# Variants of a helical minibinder against a Selenomonas DUF1266 protein

The target was a DUF1266 domain-containing protein from Selenomonas.

Target sequence: MEVQIQQEICPPPDSLTFADVDSKLLRWIEAEQAIVKVVNGWDCHKDDVQKQRKGRCYLLEKHEAGSRPQLIDQIMSLGSLSPNSVWDMSKAIELATIGYLAGYLTLREALNVSVTAGQRIQKCTSSWENMGMAYLRYLKTFEGNFERLRASEAAFEQLRNSSDSPYKAVPFEMELKKTW

Starting binder sequence: MSKKEKKELKEILLQFLFLAAGVNFIGALVDYISDNADDDADLSDEEKTEKAIKKHNKKFKKAKKEVDDI

All complexes were modelled, and every binding outcome was predicted from them rather than measured.

## The two ends of the first helix

The first step, E5S, was predicted to leave binding essentially unchanged. Glu5, near the start of the binder's first helix, had only grazed the target's Arg27, and the shorter serine found no lasting partner. The pose shifted and binder Phe16 lost contact with target Ile35, without evident cost. The starting design remained the reference, the best design so far against which each mutation was judged.

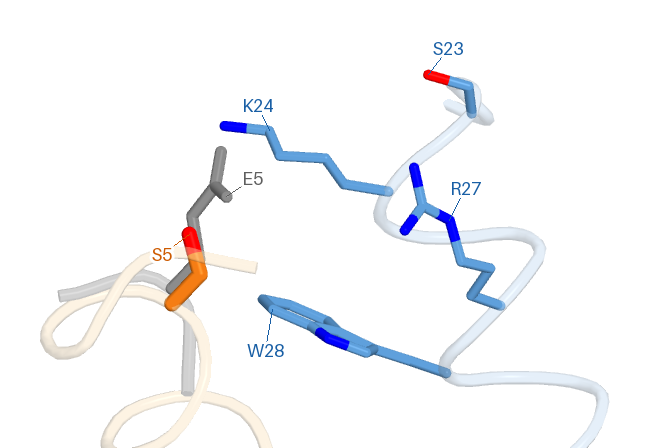
The E5S mutation, with the old side chain in gray, the new one in orange, and target residues including Arg27 and Trp28 in blue. Throughout, dashed lines are the polar contacts of just the one model drawn; the description keeps to bonds found in a majority of the models.

L29V, toward the other end of the same helix, was predicted to boost binding greatly. Leucine had made only marginal contact with target Ala155, whereas valine rested against it. The compact, branched side chain may have let the helix settle more closely, since binder Val23, Asn24 and Phe25 gained contacts with target Ile121, Ile93 and Ala155, respectively. Some interactions were lost, including the salt bridge from binder Asp31 to target Arg148. This variant became the reference.

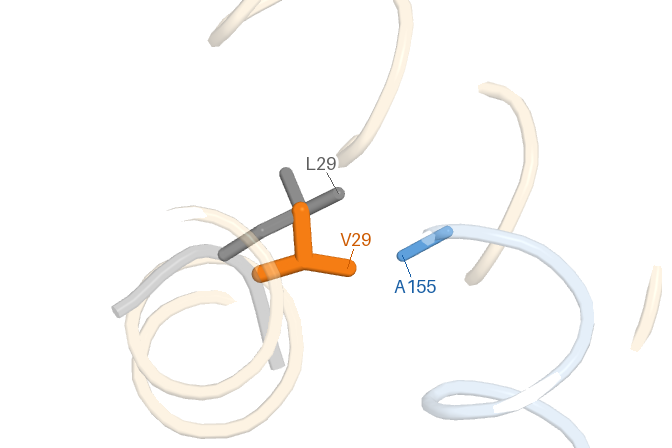
The binder's L29V mutation beside target Ala155.

## The second helix and the site around binder residue 18

In the binder's second helix, K59N made no appreciable difference to predicted binding. Lys59 had lain against target Trp42 and Asp43; asparagine instead contacted target Gly41 and hydrogen bonded to its backbone, while binder Asn57 gained a contact with target Gln158. One set of interactions apparently substituted for the other, and the mutation was not kept.

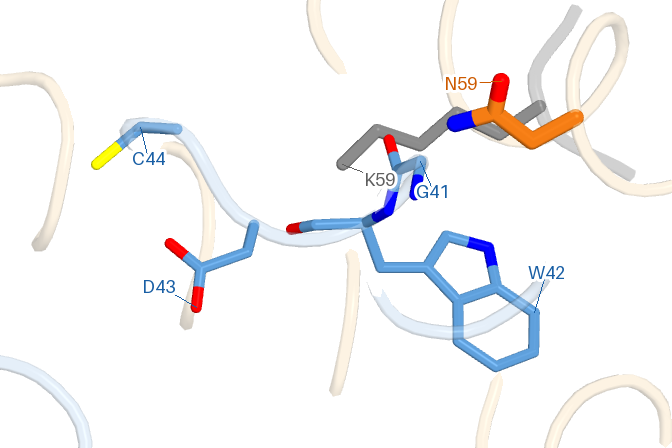
K59N shown with target Gly41, Trp42, Asp43 and Cys44.

The next step, F18M in the middle of the first helix, was predicted to diminish binding. Phe18 had occupied a largely hydrophobic site formed by target Gln122, Trp128, Val170, Phe172, Met174 and Leu176. Methionine reached all of these except Gln122. Contacts formed elsewhere, but binder Ala21, Asn24 and Lys59 parted from target Pro166, Ile93 and Trp42, respectively. In this background, a flexible chain may have supported the surrounding interface less well than the ring. The reference retained Phe18.

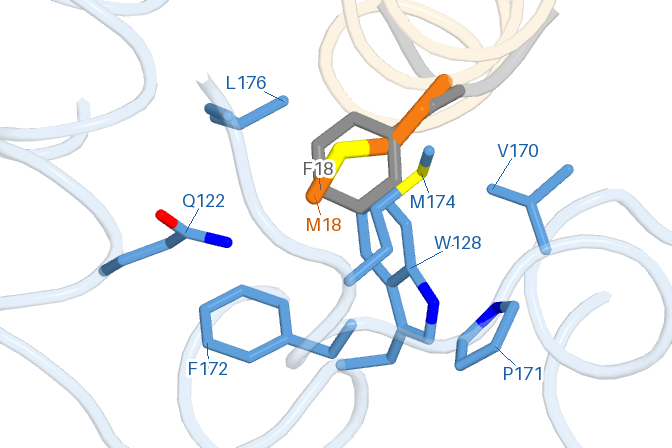
F18M among target residues including Gln122, Trp128, Phe172 and Met174.

F60E was predicted to diminish binding severely. From the second helix, Phe60 had nestled against target Ser165, Pro166, Ala169 and Val170. With glutamate there, the binder could not be placed reliably, so no new contacts could be described. A plausible explanation is that this mostly nonpolar patch suited an aromatic ring and offered a carboxylate little in return for shedding its water. The mutation was discarded.

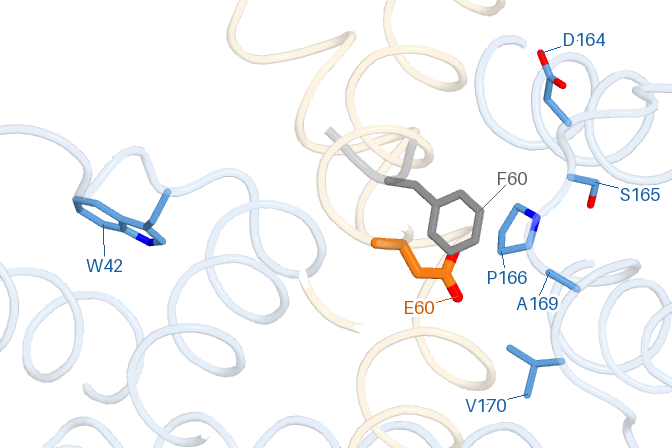
F60E alongside target residues including Ser165, Pro166, Ala169 and Val170.

At the neighbouring position, K59I left predicted binding about level with the reference. Isoleucine preserved the lysine's contact with target Trp42 and touched Gly41 in place of Asp43. A hydrophobic side chain thus seemed to offer no more here than a charged or polar one, and Lys59 stayed.

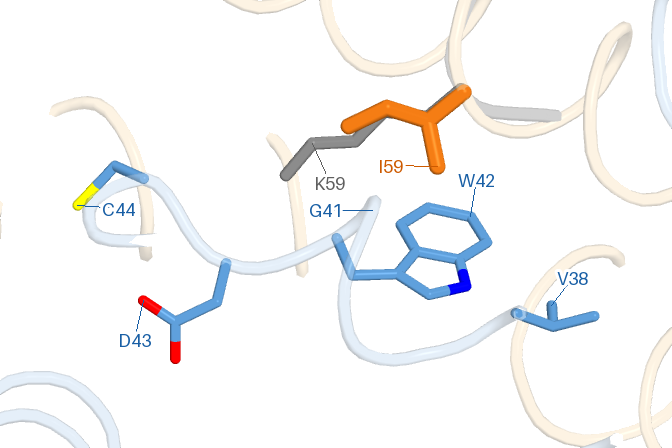
K59I near the target stretch from Gly41 to Cys44.

## The middle of the first helix

Removing an aromatic side chain through F25G was predicted to boost binding. Phe25 had contacted target Ala155, Leu159 and Pro166, while glycine only brushed Leu159. Elsewhere, binder Val30 regained target Ala151, binder Thr49 met target Ala154, and the salt bridge from binder Asp31 to target Arg148 returned, although contacts with target Leu111 and Ile121 and that of binder Ile26 with Leu159 were lost.

Glycine usually destabilizes a helix, so the gain suggested that the bulky ring had hindered the seating of nearby residues. The variant carrying F25G/L29V became the reference.

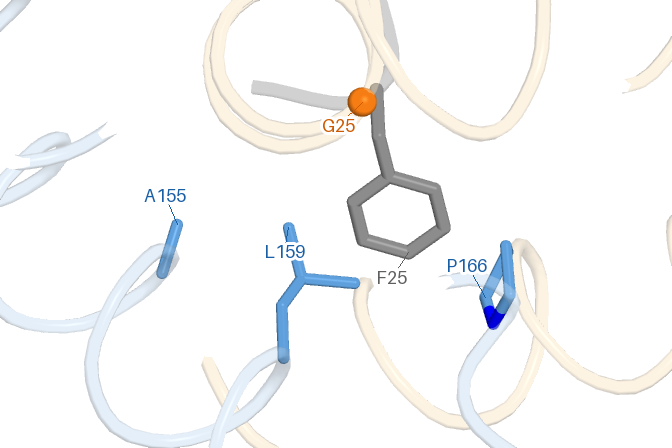
F25G with target Ala155, Leu159 and Pro166.

Against this reference, F18K was predicted neither to boost nor to diminish binding. Lysine lost the ring's contact with target Gln122 but still lay against Trp128, Val170, Phe172, Met174 and Leu176, and it hydrogen bonded to the backbone of Phe172 and Met174. Its methylene groups probably stood in for part of the ring, while backbone carbonyls accommodated the charged tip. With no clear advantage, it was not carried forward.

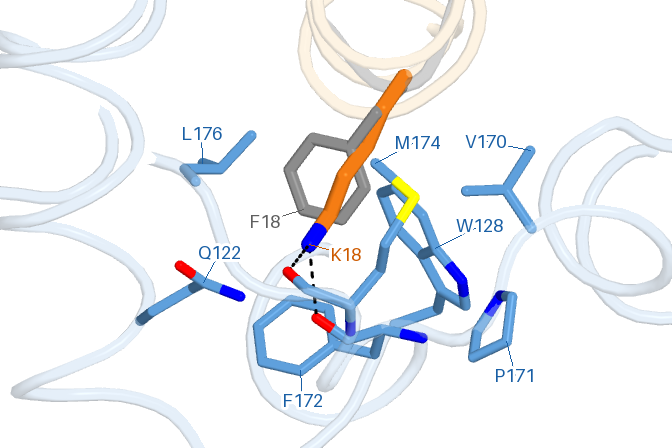
F18K surrounded by target residues including Trp128, Val170, Phe172, Met174 and Leu176.

## The edges near target Arg27 and Trp42

The charge reversal E8K, early in the first helix, had little effect on predicted binding. Glu8 had formed a salt bridge with target Arg27. Lysine, which would be repelled by arginine, instead lay against target Thr179 and hydrogen bonded to its backbone. The new interaction may have offset the lost one, or both may have contributed little. The reference kept Glu8.

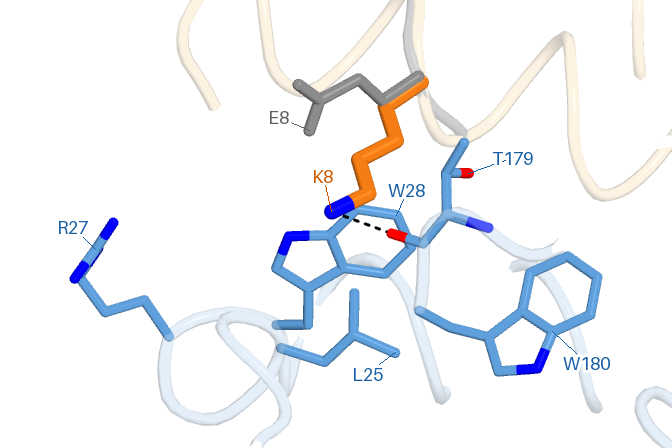
E8K with target residues including Arg27, Thr179 and Trp180.

Predicted binding also held steady with E5D. In the current reference, Glu5 formed a salt bridge with target Arg27, but aspartate, shorter by a methylene group, made no persistent contact. Binder Met1 meanwhile gained a contact with target Glu30. Together with E5S and E8K, this implied that neither acidic residue was individually essential, as is common for salt bridges exposed to water. The mutation was not adopted.

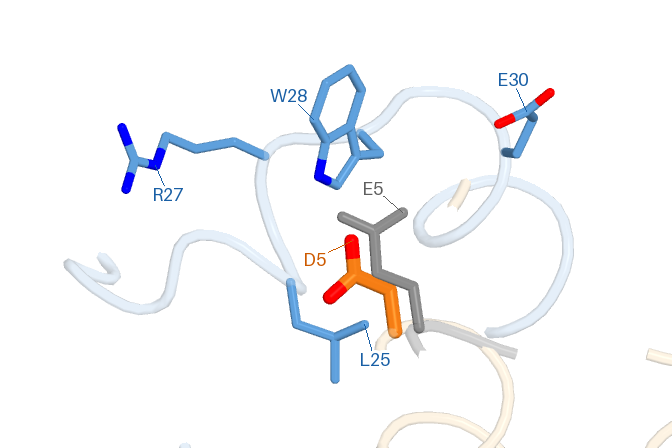
E5D beside target Leu25, Arg27, Trp28 and Glu30.

K59S, on the second helix, was likewise predicted to be neutral for binding. In this reference, Lys59 leaned on target Trp42 and hydrogen bonded to its backbone. Serine had no stable partner, and binder His56 and Phe16 lost contact with target Trp42 and Val38, respectively. Tolerance of these losses, like that of asparagine and isoleucine earlier, suggested that position 59 contributed little. The reference was unchanged.

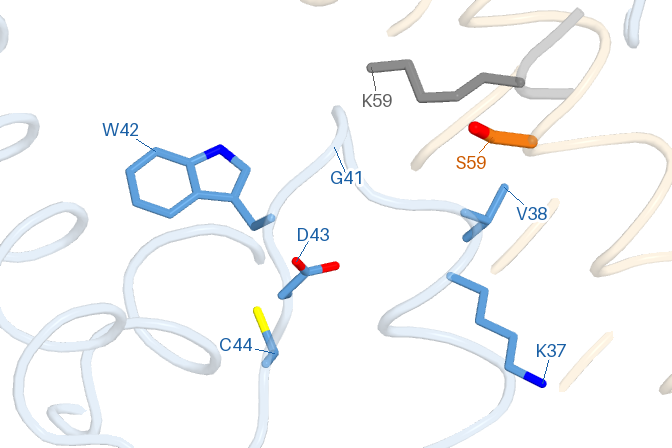
K59S shown with target residues including Val38, Gly41 and Trp42.

## The hydrophobic surfaces near target Trp128 and Tyr135

F18M, now made in the F25G/L29V background, left predicted binding about the same. Methionine again gave up target Gln122 while keeping the ring's hydrophobic partners, and binder Phe16 lost target Val38. The same mutation had been unfavorable when Phe25 was present, so its effect appeared to depend on the rest of the binder. The contacts of residue 18 itself were alike in both cases and did not explain the difference. Phe18 was retained.

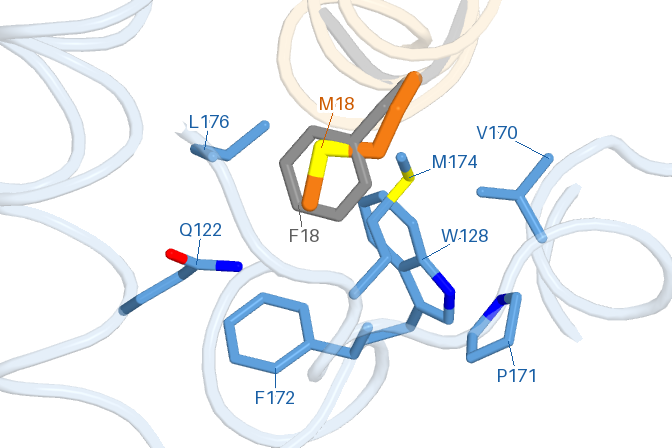
F18M with target residues including Gln122, Trp128, Val170 and Leu176.

Trimming a first-helix side chain through I26V produced no real change in predicted binding. Valine contacted target Tyr135, Ser152 and Phe156, just as isoleucine had. Both residues are hydrophobic and beta-branched, and the extra carbon of isoleucine was apparently dispensable against this partly aromatic surface. Ile26 remained in the reference.

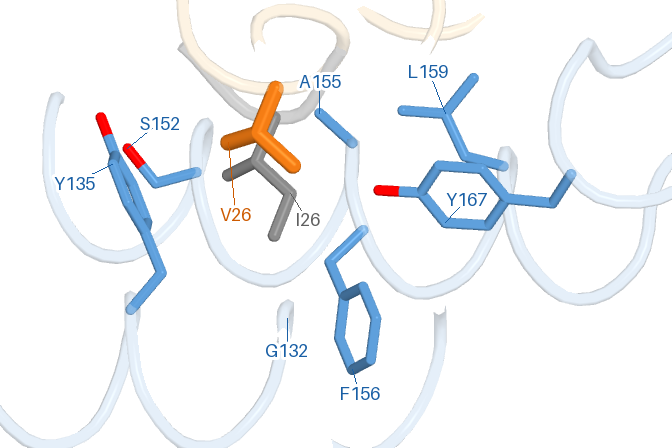
I26V amid target residues including Tyr135, Ser152 and Phe156.

## The margins near target Glu94 and Gln158

With D31R, late in the first helix, binding was predicted to stay much as it was. Asp31 had formed a salt bridge with target Arg148 while lying close to the like charge of target Glu94. Arginine paired with Glu94 instead; binder Val30 lost its contact with Arg148, and binder Met1 gained one with target Glu30. Because the target presented both charges here, the reversal probably exchanged one partner for another of similar value. It was not carried forward.

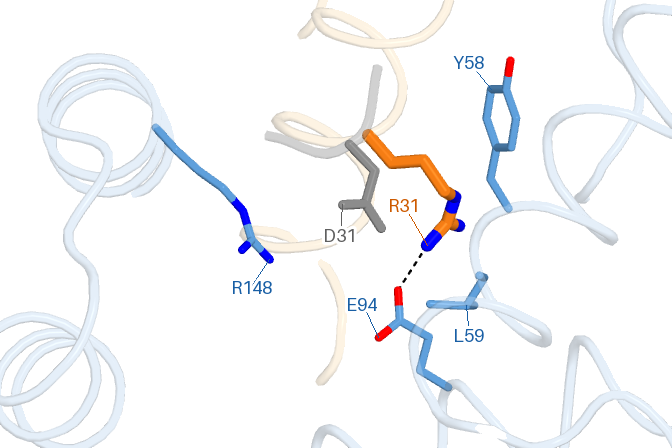
D31R with target Tyr58, Leu59, Glu94 and Arg148.

I53V, in the second helix, brought no notable shift in predicted binding. Ile53 had touched target Ala155, Gln158 and Leu159. The smaller valine kept Gln158 and Leu159, and binder Asn57 gained a contact with target Ser165. The remaining packing seemed sufficient, but the mutation offered no benefit and the reference stood.

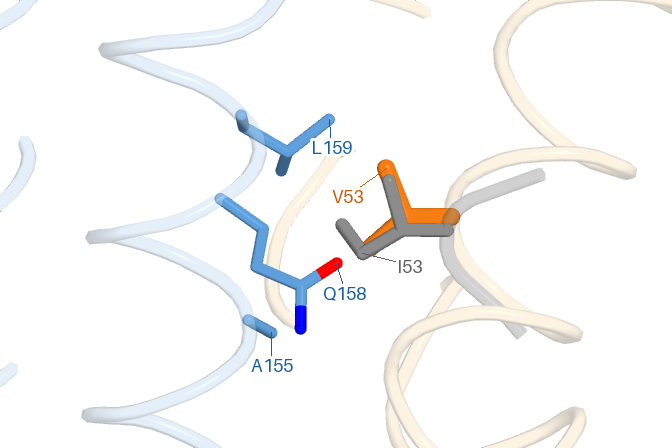
I53V next to target Ala155, Gln158 and Leu159.

## The interface as a whole

The best design of the series carried F25G/L29V, which together were predicted to boost binding greatly over the start, and its interface was modelled with confidence.

Final binder sequence: MSKKEKKELKEILLQFLFLAAGVNGIGAVVDYISDNADDDADLSDEEKTEKAIKKHNKKFKKAKKEVDDI

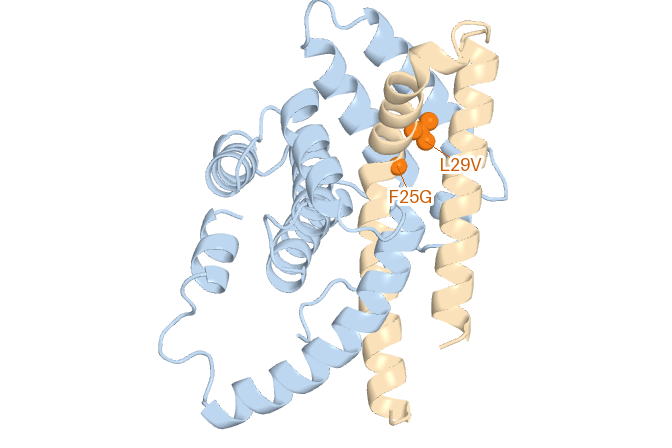
The whole final complex, with the target in pale blue, the binder in pale orange and the F25G/L29V positions as orange spheres.

The predictions favored a hydrophobic face on the binder's first helix, with small residues where it passed target Ala155 and Leu159: valine over leucine at 29, and glycine over phenylalanine at 25. Binder Phe16, Leu19 and Val23 also lined this face, although they were never varied. Position 18 suited a long or aromatic side chain able to reach target Trp128 and the loop around Phe172; phenylalanine was never bettered, though lysine and methionine matched it alongside Gly25. Either isoleucine or valine served at binder positions 26 and 53.

On the second helix, the predictions strongly favored keeping Phe60 against the target patch around Pro166 and Val170. Binder positions 5, 8, 31 and 59 tolerated every replacement tried, and exchanging their polar contacts gained nothing evident. The features to avoid, on this computed evidence, were an acidic residue at 60, the bulkier side chains at 25 and 29, and methionine at 18 while Phe25 remained.